Fitting a nanobody to a Roseibium immunity protein

A binder for this site had to cover exposed nonpolar side chains while accommodating the charged and polar groups around them, which give up their water at a cost. The target was immunity protein 8 of a polymorphic toxin system from Roseibium, possibly a single domain of it, and the site consisted mostly of strands and their neighboring loops.

Target sequence: MTGKLYVVRWEFSYAGNGFQPIFDIREIPPADDLTMLARLTINDTGKFYGDDFGITILCGRDRYNVRQSGKQKASWKFIKCERFDPDEVEAQILALVDRCASDRFEQWMDCLRKHFNWEYEGMKPAPY

Starting nanobody: EVQLVESGGGLVQAGGSLRLSCVASGIISDDSFLAWYRQPPGNERDWVATIWEDLTFYADSVKGRFTVSRDNAKNTLYLQMNSLEPEDTATYYCWDALRGIWGQGTLVTVSS

A model of the two together, with the target as the first chain:
């Protein structure tokens, strides 16, 4: 049986509201151009705990802002849209999360780290 | 564990300038969404500026006067504040959006 992954908390920050955190994507107005950070808490239990993973949403003209720095910014860590549609963005995020589903923690963690920016990426582990 | 420490605040007269620094104890990079917020006395925190990749974003109230920048080699976020007004008086905080962590703040007081 393939395990399931749950996004148990959503947090969004975008330029149009001064990067104030928003917890419901549908509170974000439709827009032609958008740069937004989605911060997701993801686990395999559905309970309110776990690590945070980031992904950047780039819509409209903003899609072109990262091309020159894209060596480690492969399209896997960005969602690009012609215009911002909250239903479409949510569906794309959930599709990426669902592609990582596995019974095995190491497998789904490694997959999420390929598609998202893990909050602990590049940090030295605590010695305990 | 990542900590953010702000410095550079102080008392300045209107029209003056200050440069704030925020030193991270962990690695920051172009992928980091890093921001400055400020909390005026008796008020909620207000967003000031954000830097991510080559992009910078500013609140309307500071546009043209403040400049956010980053030095990844020093793990430091900066806020250059010019043409300061008494309304800029606040405690200024840096914020790492992905990690959800705040600095302790540095007080800026702008006298008339």
């Amino acid at each position: 049986m393939t395990g399931k992954l749950y996004v148990v908390r959503w947090e969004f920050s975008y330029a149009g509201n001064g990067f104030q955190p928003i917890f419901d994507i549908r509170e974000i107005p439709p827009a032609d151009d958008l740069t937004m950070l989605a911060r997701l808490t993801i686990n395999d239990t559905g309970k309110f705990y776990g690590d945070d993973f980031g992904i950047t949403i780039l819509c409209g003209r903003d899609r072109y802002n990262v091309r020159q720095s894209g060596k480690q910014k492969a399209s896997w860590k960005f969602i690009k849209c012609e215009r911002f549609d909250p239903d479409e963005v949510e569906a794309q995020i959930l599709a990426l999360v669902d592609r990582c589903a596995s019974d095995r923690f190491e497998q789904w963690m490694d997959c999420l780290r390929k598609h998202f920016n893990w909050e602990y990426e590049g940090m030295k582990p605590a010695p305990y | 564990e990542v900590q953010l420490v702000e410095s550079g605040g102080g008392l300045v007269q209107a029209g003056g300038s200050l440069r704030l620094s925020c030193v991270a104890s962990g690695i920051i990079s172009d992928d980091s969404f890093l921001a400055w917020y400020r909390q005026p006395p008796g008020n909620e925190r207000d967003w000031v500026a954000t830097i991510w990749e080559d992009l910078t974003f500013y609140a309307d109230s500071v546009k043209g006067r403040f400049t956010v920048s980053r030095d990844n080699a020093k793990n430091t976020l900066y806020l250059q504040m010019n043409s300061l007004e008494p309304e800029d008086t606040a405690t200024y905080y840096c914020w790492d959006a992905l990690r959800g962590i705040w600095g302790q703040g540095t007080l800026v007081t702008v006298s008339s």

All structures and outcomes here were computed predictions, and none was checked by experiment. Residues are numbered sequentially along each chain, without an antibody numbering scheme. Each variant was made by mutating the running best, the most favored binder up to that point.

The first mutation was Ala97Met, in the binder's third binding loop, CDR3. The alanine had made a hydrogen bond through its backbone to target Arg39. The prediction suggested better binding, and Ala97Met was carried forward. The methionine lay against target Phe19, a loop residue already touched by binder Phe33, Trp47, Thr50 and Phe57. Its longer, flexible side chain probably covered a part of the ring that alanine could not reach.

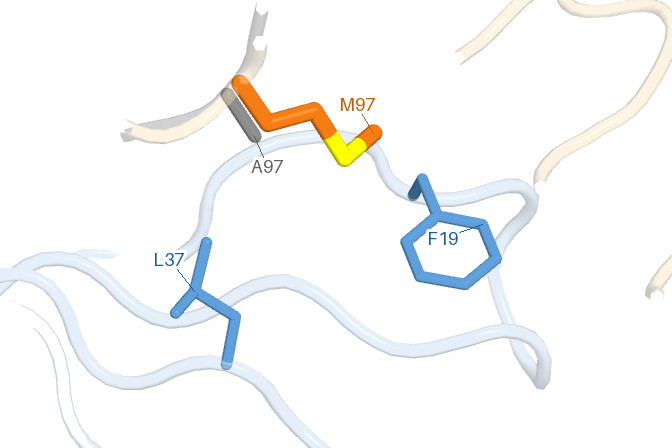
Ala97Met beside target Phe19 and Leu37, with the old side chain in gray, the new one in orange and target residues in blue. Each close-up shows one of several predicted models, with close polar atoms joined by dashes; a bond that most other predictions lack is treated as absent in the text.

Arg99His changed a CDR3 arginine that hydrogen-bonded to the backbone of target Glu119 and rested against Glu119 and Met123. The binder with this mutation was a far weaker predicted hit than the running best. It could not be placed reliably on the target, so its contacts were unknown. Histidine, shorter and mostly uncharged, plausibly could not replace arginine's reach toward this acidic loop.

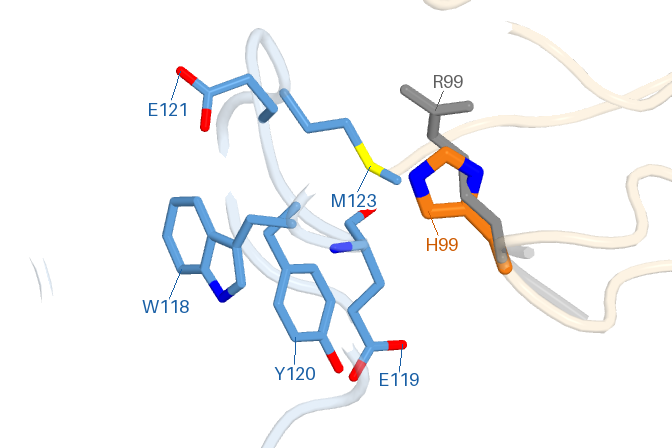
Arg99His, laid onto the earlier design's pose, near target Glu119, Glu121 and Met123.

Leu98Phe enlarged the neighboring CDR3 residue, which sat among target Arg39, Phe53, Asn117 and Glu119 and bonded to Arg39 through its backbone. With phenylalanine engineered in, the binder was expected to be a looser partner. No dependable bound arrangement emerged. A flat, rigid ring may have fitted poorly where the branched leucine had been.

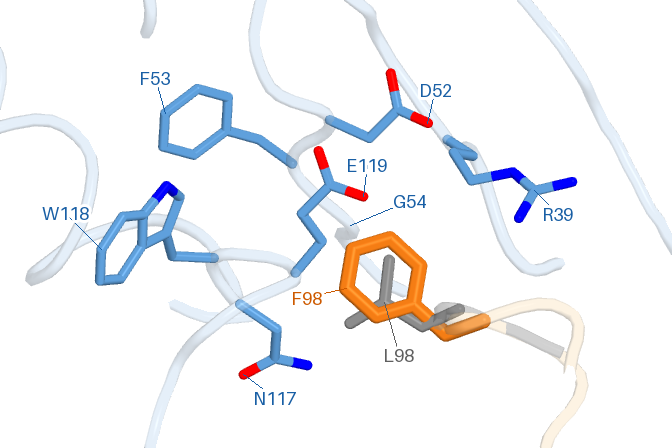
Leu98Phe with target Arg39, Phe53, Asn117 and Glu119.

Leu98Thr put a smaller, more polar residue among the same target neighbors. Carrying it, the binder was predicted to bind worse than the running best. Threonine touched only target Asn117 and lacked the backbone bond to Arg39. Elsewhere, binder Tyr37 gained a hydrogen bond to the backbone of target Phe19, while binder Asp30 lost its salt bridge to target Lys73. Threonine probably left too much of leucine's space empty.

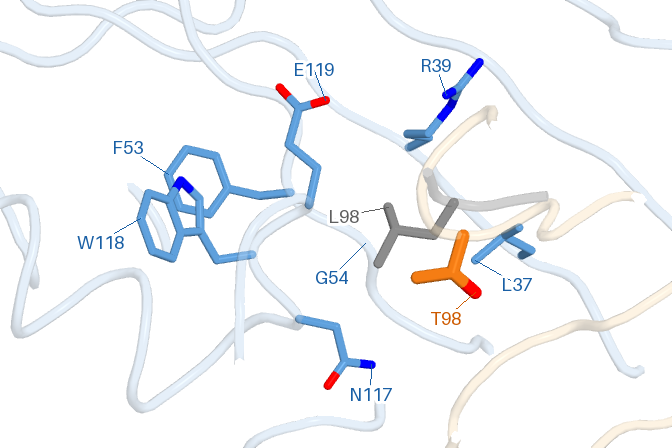
Leu98Thr with target Arg39, Phe53, Asn117 and Glu119.

Met97Gln replaced the methionine lying on target Phe19 with a side chain of similar length ending in an amide. The calculation suggested far poorer binding, and it gave no trustworthy placement. Since length had changed little, the likely lesson was that this position needed nonpolar character. Burying an amide is costly unless it finds hydrogen-bond partners.

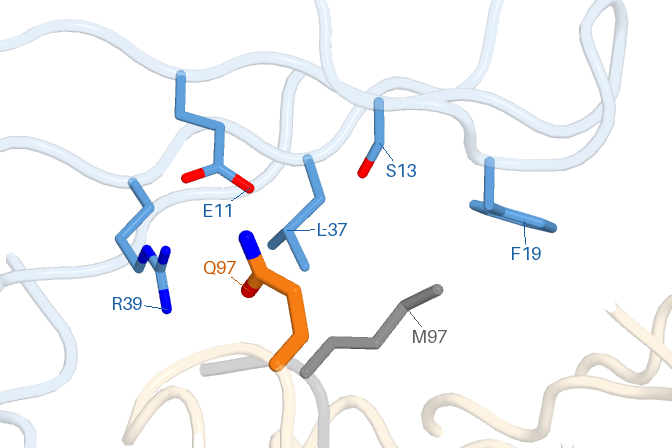
Met97Gln near target Phe19, Leu37 and Arg39.

Asp31Glu lengthened an acidic CDR1 residue that touched target Asn117. The resulting binder was a comparable predicted hit to the running best, and the mutation was not kept. Glutamate formed a salt bridge with target Lys77, but binder Asp30 and Glu53 lost theirs with target Lys73, and Glu53 also left target Val66. The gain and losses may have cancelled.

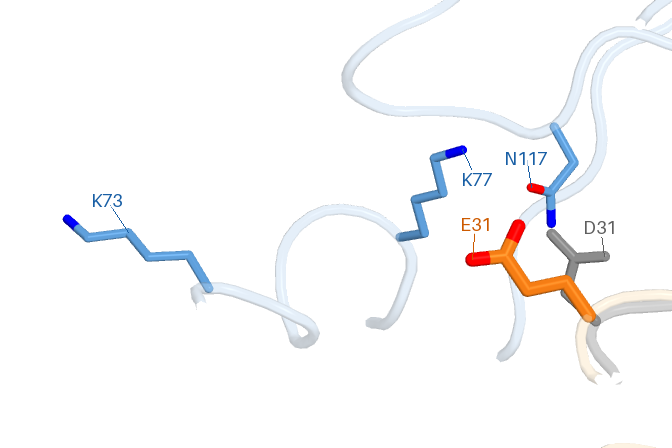
Asp31Glu with target Lys73, Lys77 and Asn117.

Leu98Arg introduced a positive charge where leucine lay against target Arg39, Phe53, Asn117 and Glu119. The target was expected to find this binder a far looser partner. The complex could not be modelled with confidence. Although target Glu119 offered an opposite charge, repulsion from target Arg39 and the loss of leucine's nonpolar packing could have outweighed it.

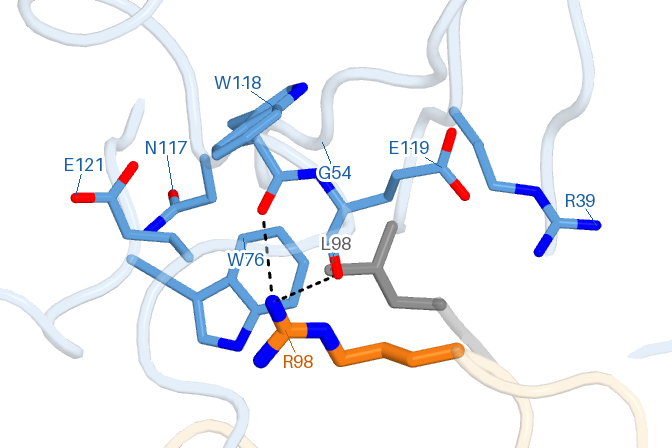
Leu98Arg near target Arg39, Asn117, Glu119 and Glu121.

Phe57Trp enlarged a CDR2 ring that touched target Ala15, Phe19 and Thr35. Carrying tryptophan, the binder was predicted to bind better, and it became the running best, with Met97 retained. The new ring had the same neighbors, and the salt bridge from binder Asp30 to target Lys73 disappeared. The contacts alone did not explain the gain, though the broader indole may have covered that patch more fully.

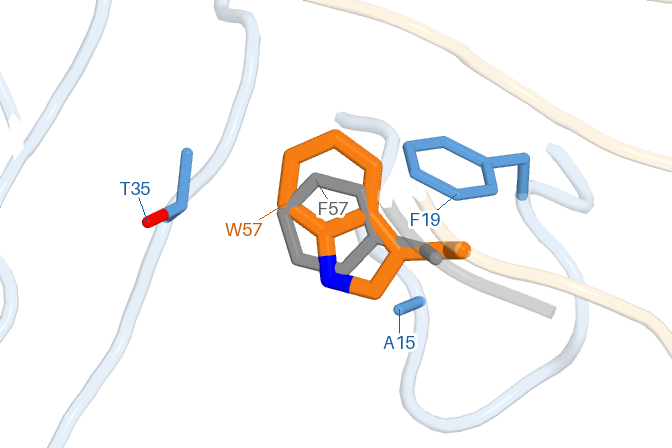
Phe57Trp beside target Ala15, Phe19 and Thr35.

Leu98Phe was then tried alongside Trp57, where the leucine touched target Asp52 as well as its earlier neighbors. The prediction pointed to far poorer binding. Phenylalanine kept the backbone bond to target Arg39 and most of the packing, losing Asp52 but reaching Gly54 and Trp118. Nothing in those contacts accounted for so large a drop. The ring may have been crowded, since touching more residues does not guarantee a good fit.

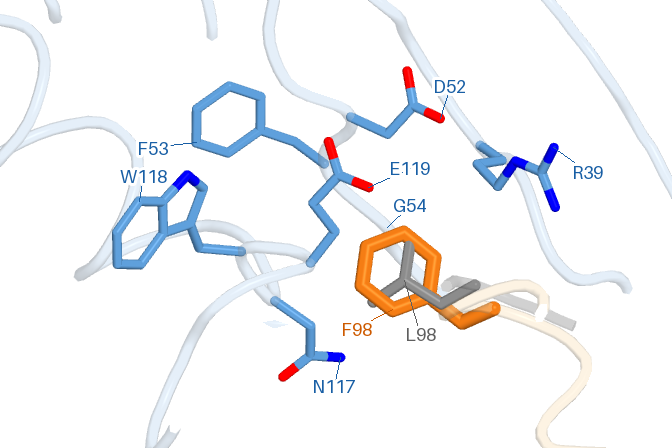
Leu98Phe among target Arg39, Asp52, Gly54 and Trp118.

One variant combined Gly26Tyr and Phe33Lys in CDR1 with Thr50Arg in CDR2. Gly26 had no lasting contact, Phe33 lay on target Phe19, Leu37 and Thr56, and Thr50 touched target Phe19. This binder was a far weaker predicted hit, with no reliable position on the target. Placing two positive charges at a largely nonpolar patch was a likely cause, although no single mutation could be blamed.

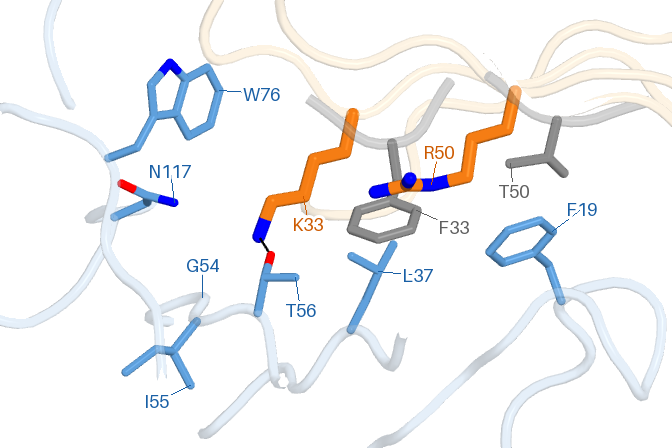
Phe33Lys and Thr50Arg near target Phe19, Leu37 and Thr56.

Gly26Lys, Ile27Thr and Gly100Asp also came together. In CDR1, Gly26 had no steady partner and Ile27 touched target Gly122, while Gly100 in CDR3 grazed target Arg39. With these engineered in, the binder was expected to be an essentially unchanged partner, and none was kept. Lys26 reached target Gly122 and Met123 as Thr27 let go, Asp100 still only brushed target Arg39, and binder Leu98 left target Asp52. The variant seemed to trade one peripheral contact for another.

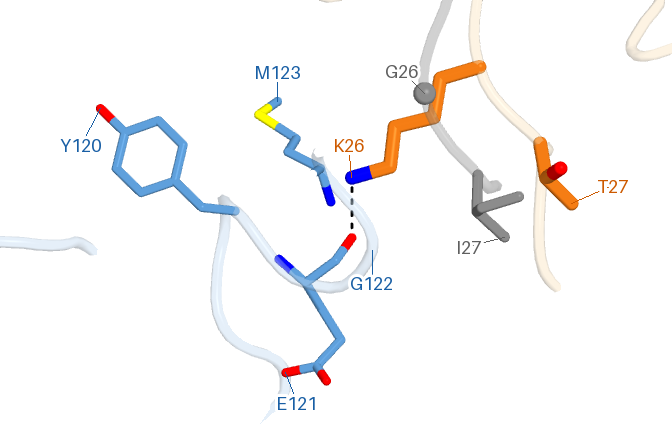
Gly26Lys and Ile27Thr beside target Gly122 and Met123.

Phe33Trp altered the CDR1 ring resting on target Phe19, Leu37 and Thr56. Carrying it, the binder was computed to bind better, so Trp33 joined Trp57 and Met97 in the running best. Tryptophan kept the old neighbors, extended to target Thr35 and Met36, and hydrogen-bonded to Thr56. Binder Met97 also reached target Leu37. An indole offers both a wide nonpolar face and an NH donor, which probably suited this mix of hydrophobic and hydroxyl-bearing residues.

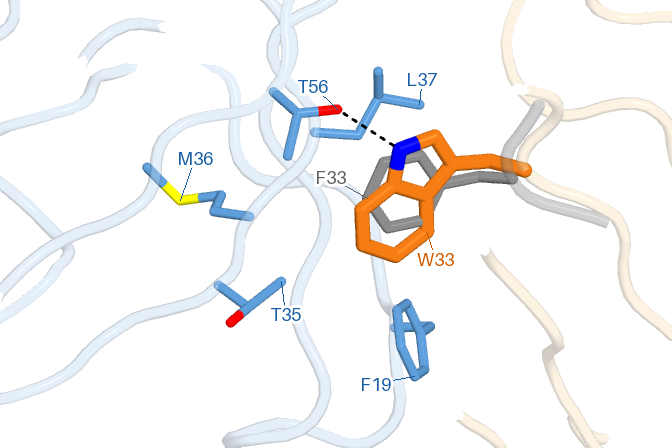
Phe33Trp with target Phe19, Thr35, Met36, Leu37 and Thr56.

Trp33Arg, Trp52Ser and Arg99Lys changed all three binding loops. Trp33 had the contacts just described, and Trp52 covered target Thr35, Thr56, Leu58, Val66 and Phe78. Arg99 bonded to the backbone of target Glu119 and Glu121 and touched Met123. The calculation suggested poorer binding. The binder shifted on the target, with Arg33 bonding to target Thr56 and the backbone of Ala38 and Ile55. Ser52 touched only target Leu37, and Lys99 only target Met123. The new hydrogen bonds, even with fresh contacts from binder Asp30, Asp31 and Glu53, apparently did not repay the lost aromatic packing and backbone bonds, though the mutations' effects could not be separated.

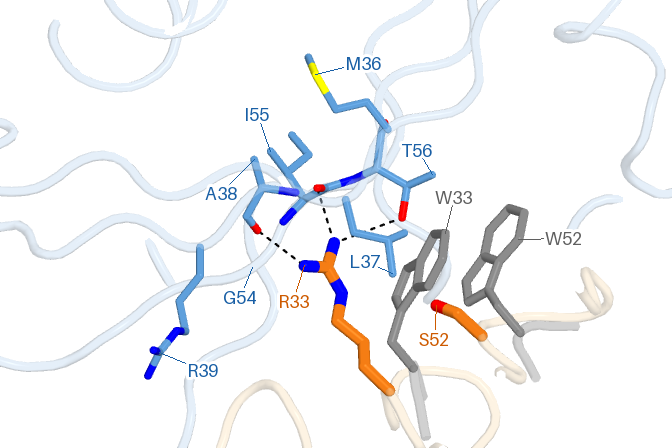
Trp33Arg and Trp52Ser near target Leu37, Ala38, Ile55 and Thr56.

Leu98Phe was next made in the Trp33 background, where leucine touched target Arg39, Phe53, Gly54, Asn117 and Glu119. This binder was a weaker predicted hit than the running best. The phenylalanine added target Asp52 and Trp118 and a backbone bond to Arg39, but binder Met97 lost contact with target Leu37. Having fared worse in three backgrounds, the ring seemed to be the wrong size or shape for this space.

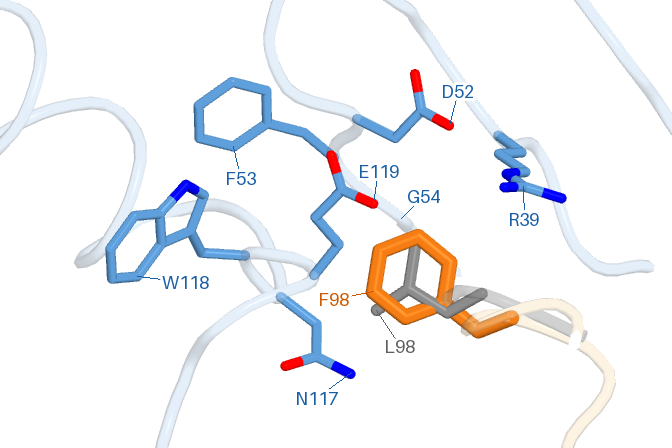
Leu98Phe with target Arg39, Asp52, Phe53 and Trp118.

Asp30Gln removed the charge from a CDR1 residue that, in the current running best, again formed a salt bridge with target Lys73. The target was expected to find this binder a much unchanged partner, and aspartate stayed. Glutamine made no persistent contact. The bridge had come and gone across variants and was probably worth little, as is common for ion pairs exposed to water.

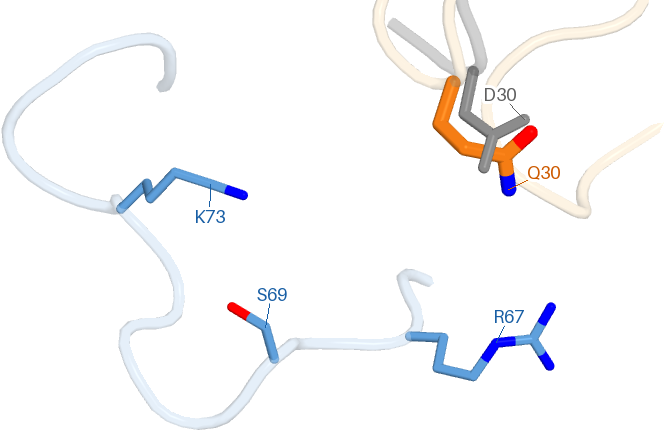
Asp30Gln near target Arg67, Ser69 and Lys73.

Asp54Tyr and Leu55Phe, at CDR2 positions then without steady contacts, were combined with Leu98Arg, whose leucine lay among target Arg39, Phe53, Gly54, Asn117 and Glu119. Carrying all three, the binder was predicted to bind worse. Tyr54 found no partner, Phe55 touched target Asn65, and Arg98 retained only target Asn117. Binder Met97 also lost target Leu37. Arg98 was the likeliest cause, given its earlier result alone.

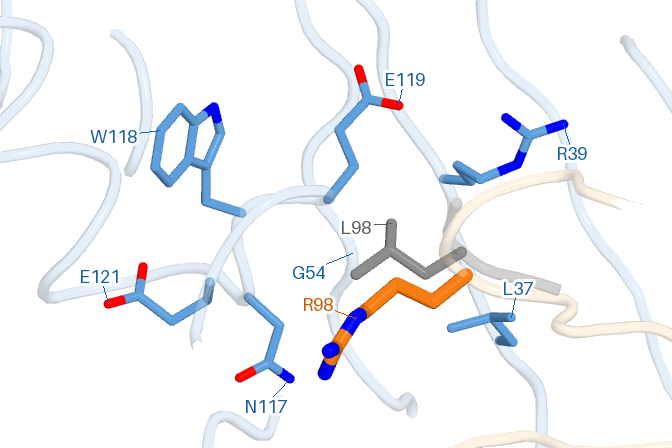
Leu98Arg with target Arg39, Gly54, Asn117 and Glu119.

Asp54Asn turned that unengaged CDR2 aspartate into its neutral amide. The prediction suggested better binding, and the mutation was carried forward. Asparagine hydrogen-bonded to the backbone of target Asn65 and leaned against Arg67. Unlike aspartate, it can donate a side-chain hydrogen bond to a backbone carbonyl, which may explain why so small a change helped.

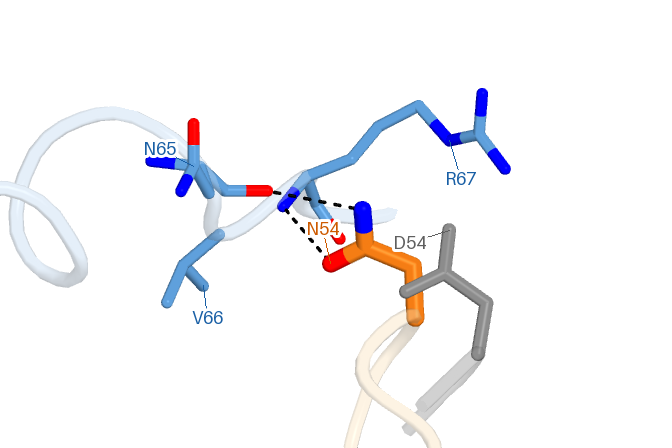
Asp54Asn beside target Asn65, Val66 and Arg67.

Ser32Val, Glu53Ala and Gly100Lys placed one mutation in each binding loop. Ser32 had no lasting contact, Glu53 touched target Val66, and Gly100 skimmed target Arg39. This binder was a stronger predicted hit and became the running best. Val32 stayed unengaged, while Ala53 met target Trp76. Lys100 formed a salt bridge with target Glu11 and lay along Arg39, despite the nearby positive charges of target Arg9 and Arg39. Binder Asp30 and Asp31 also reached target Trp76, Asp30 bonded to the backbone of target Ser69, and binder Trp52 left target Phe78. Either the salt bridge or the new packing around target Trp76 could have helped, but no variant isolated them.

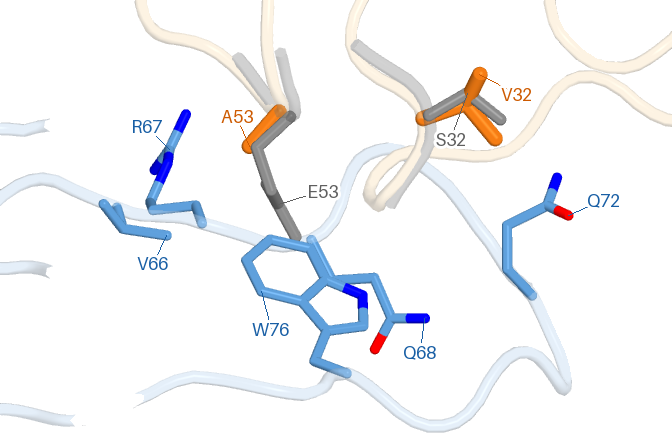
Glu53Ala and Ser32Val with target Val66, Arg67 and Trp76.

That variant was the best overall, predicted to bind far better than the starting nanobody and with a confidently modelled interface. It carried Ser32Val, Phe33Trp, Glu53Ala, Asp54Asn, Phe57Trp, Ala97Met and Gly100Lys.

Final nanobody: EVQLVESGGGLVQAGGSLRLSCVASGIISDDVWLAWYRQPPGNERDWVATIWANLTWYADSVKGRFTVSRDNAKNTLYLQMNSLEPEDTATYYCWDMLRKIWGQGTLVTVSS

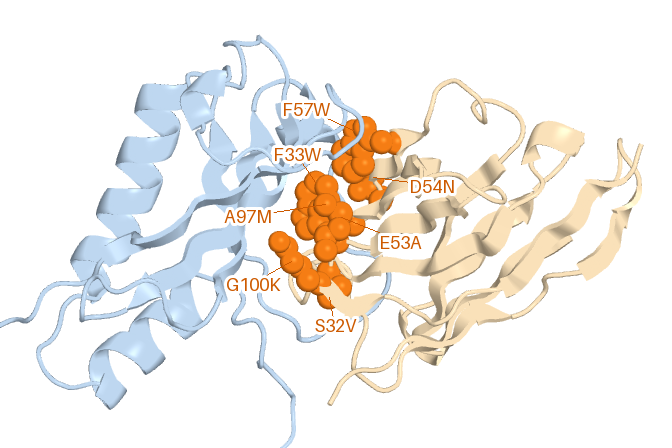
The whole final complex, with the target in pale blue, the binder in pale orange and side chains that differ from the start as orange spheres.

The predictions favored broad nonpolar coverage of target Phe19 and the strand surface around Thr35, Leu37 and Thr56. Tryptophans at binder positions 33 and 57 and methionine at 97 each helped when introduced alone, alongside the retained Trp47, Thr50 and Trp52. At binder position 98, beside target Arg39 and Asn117, leucine was preferred to every replacement tried.

Around that core, the predictions favored hydrogen-bond donors able to reach the target's backbone: binder Arg99 at target Glu119 and Glu121, and binder Asn54 at target Asn65 and Arg67. Binder Val32, Ala53 and Lys100 were supported only as a set, and the changes to salt bridges at binder positions 30 and 31 made little difference. The choices to avoid in the binder, by these predictions, were a polar amide at 97, an aromatic, small polar or positive residue at 98, histidine at 99, and combinations that put charged or small polar side chains at 33, 50 and 52.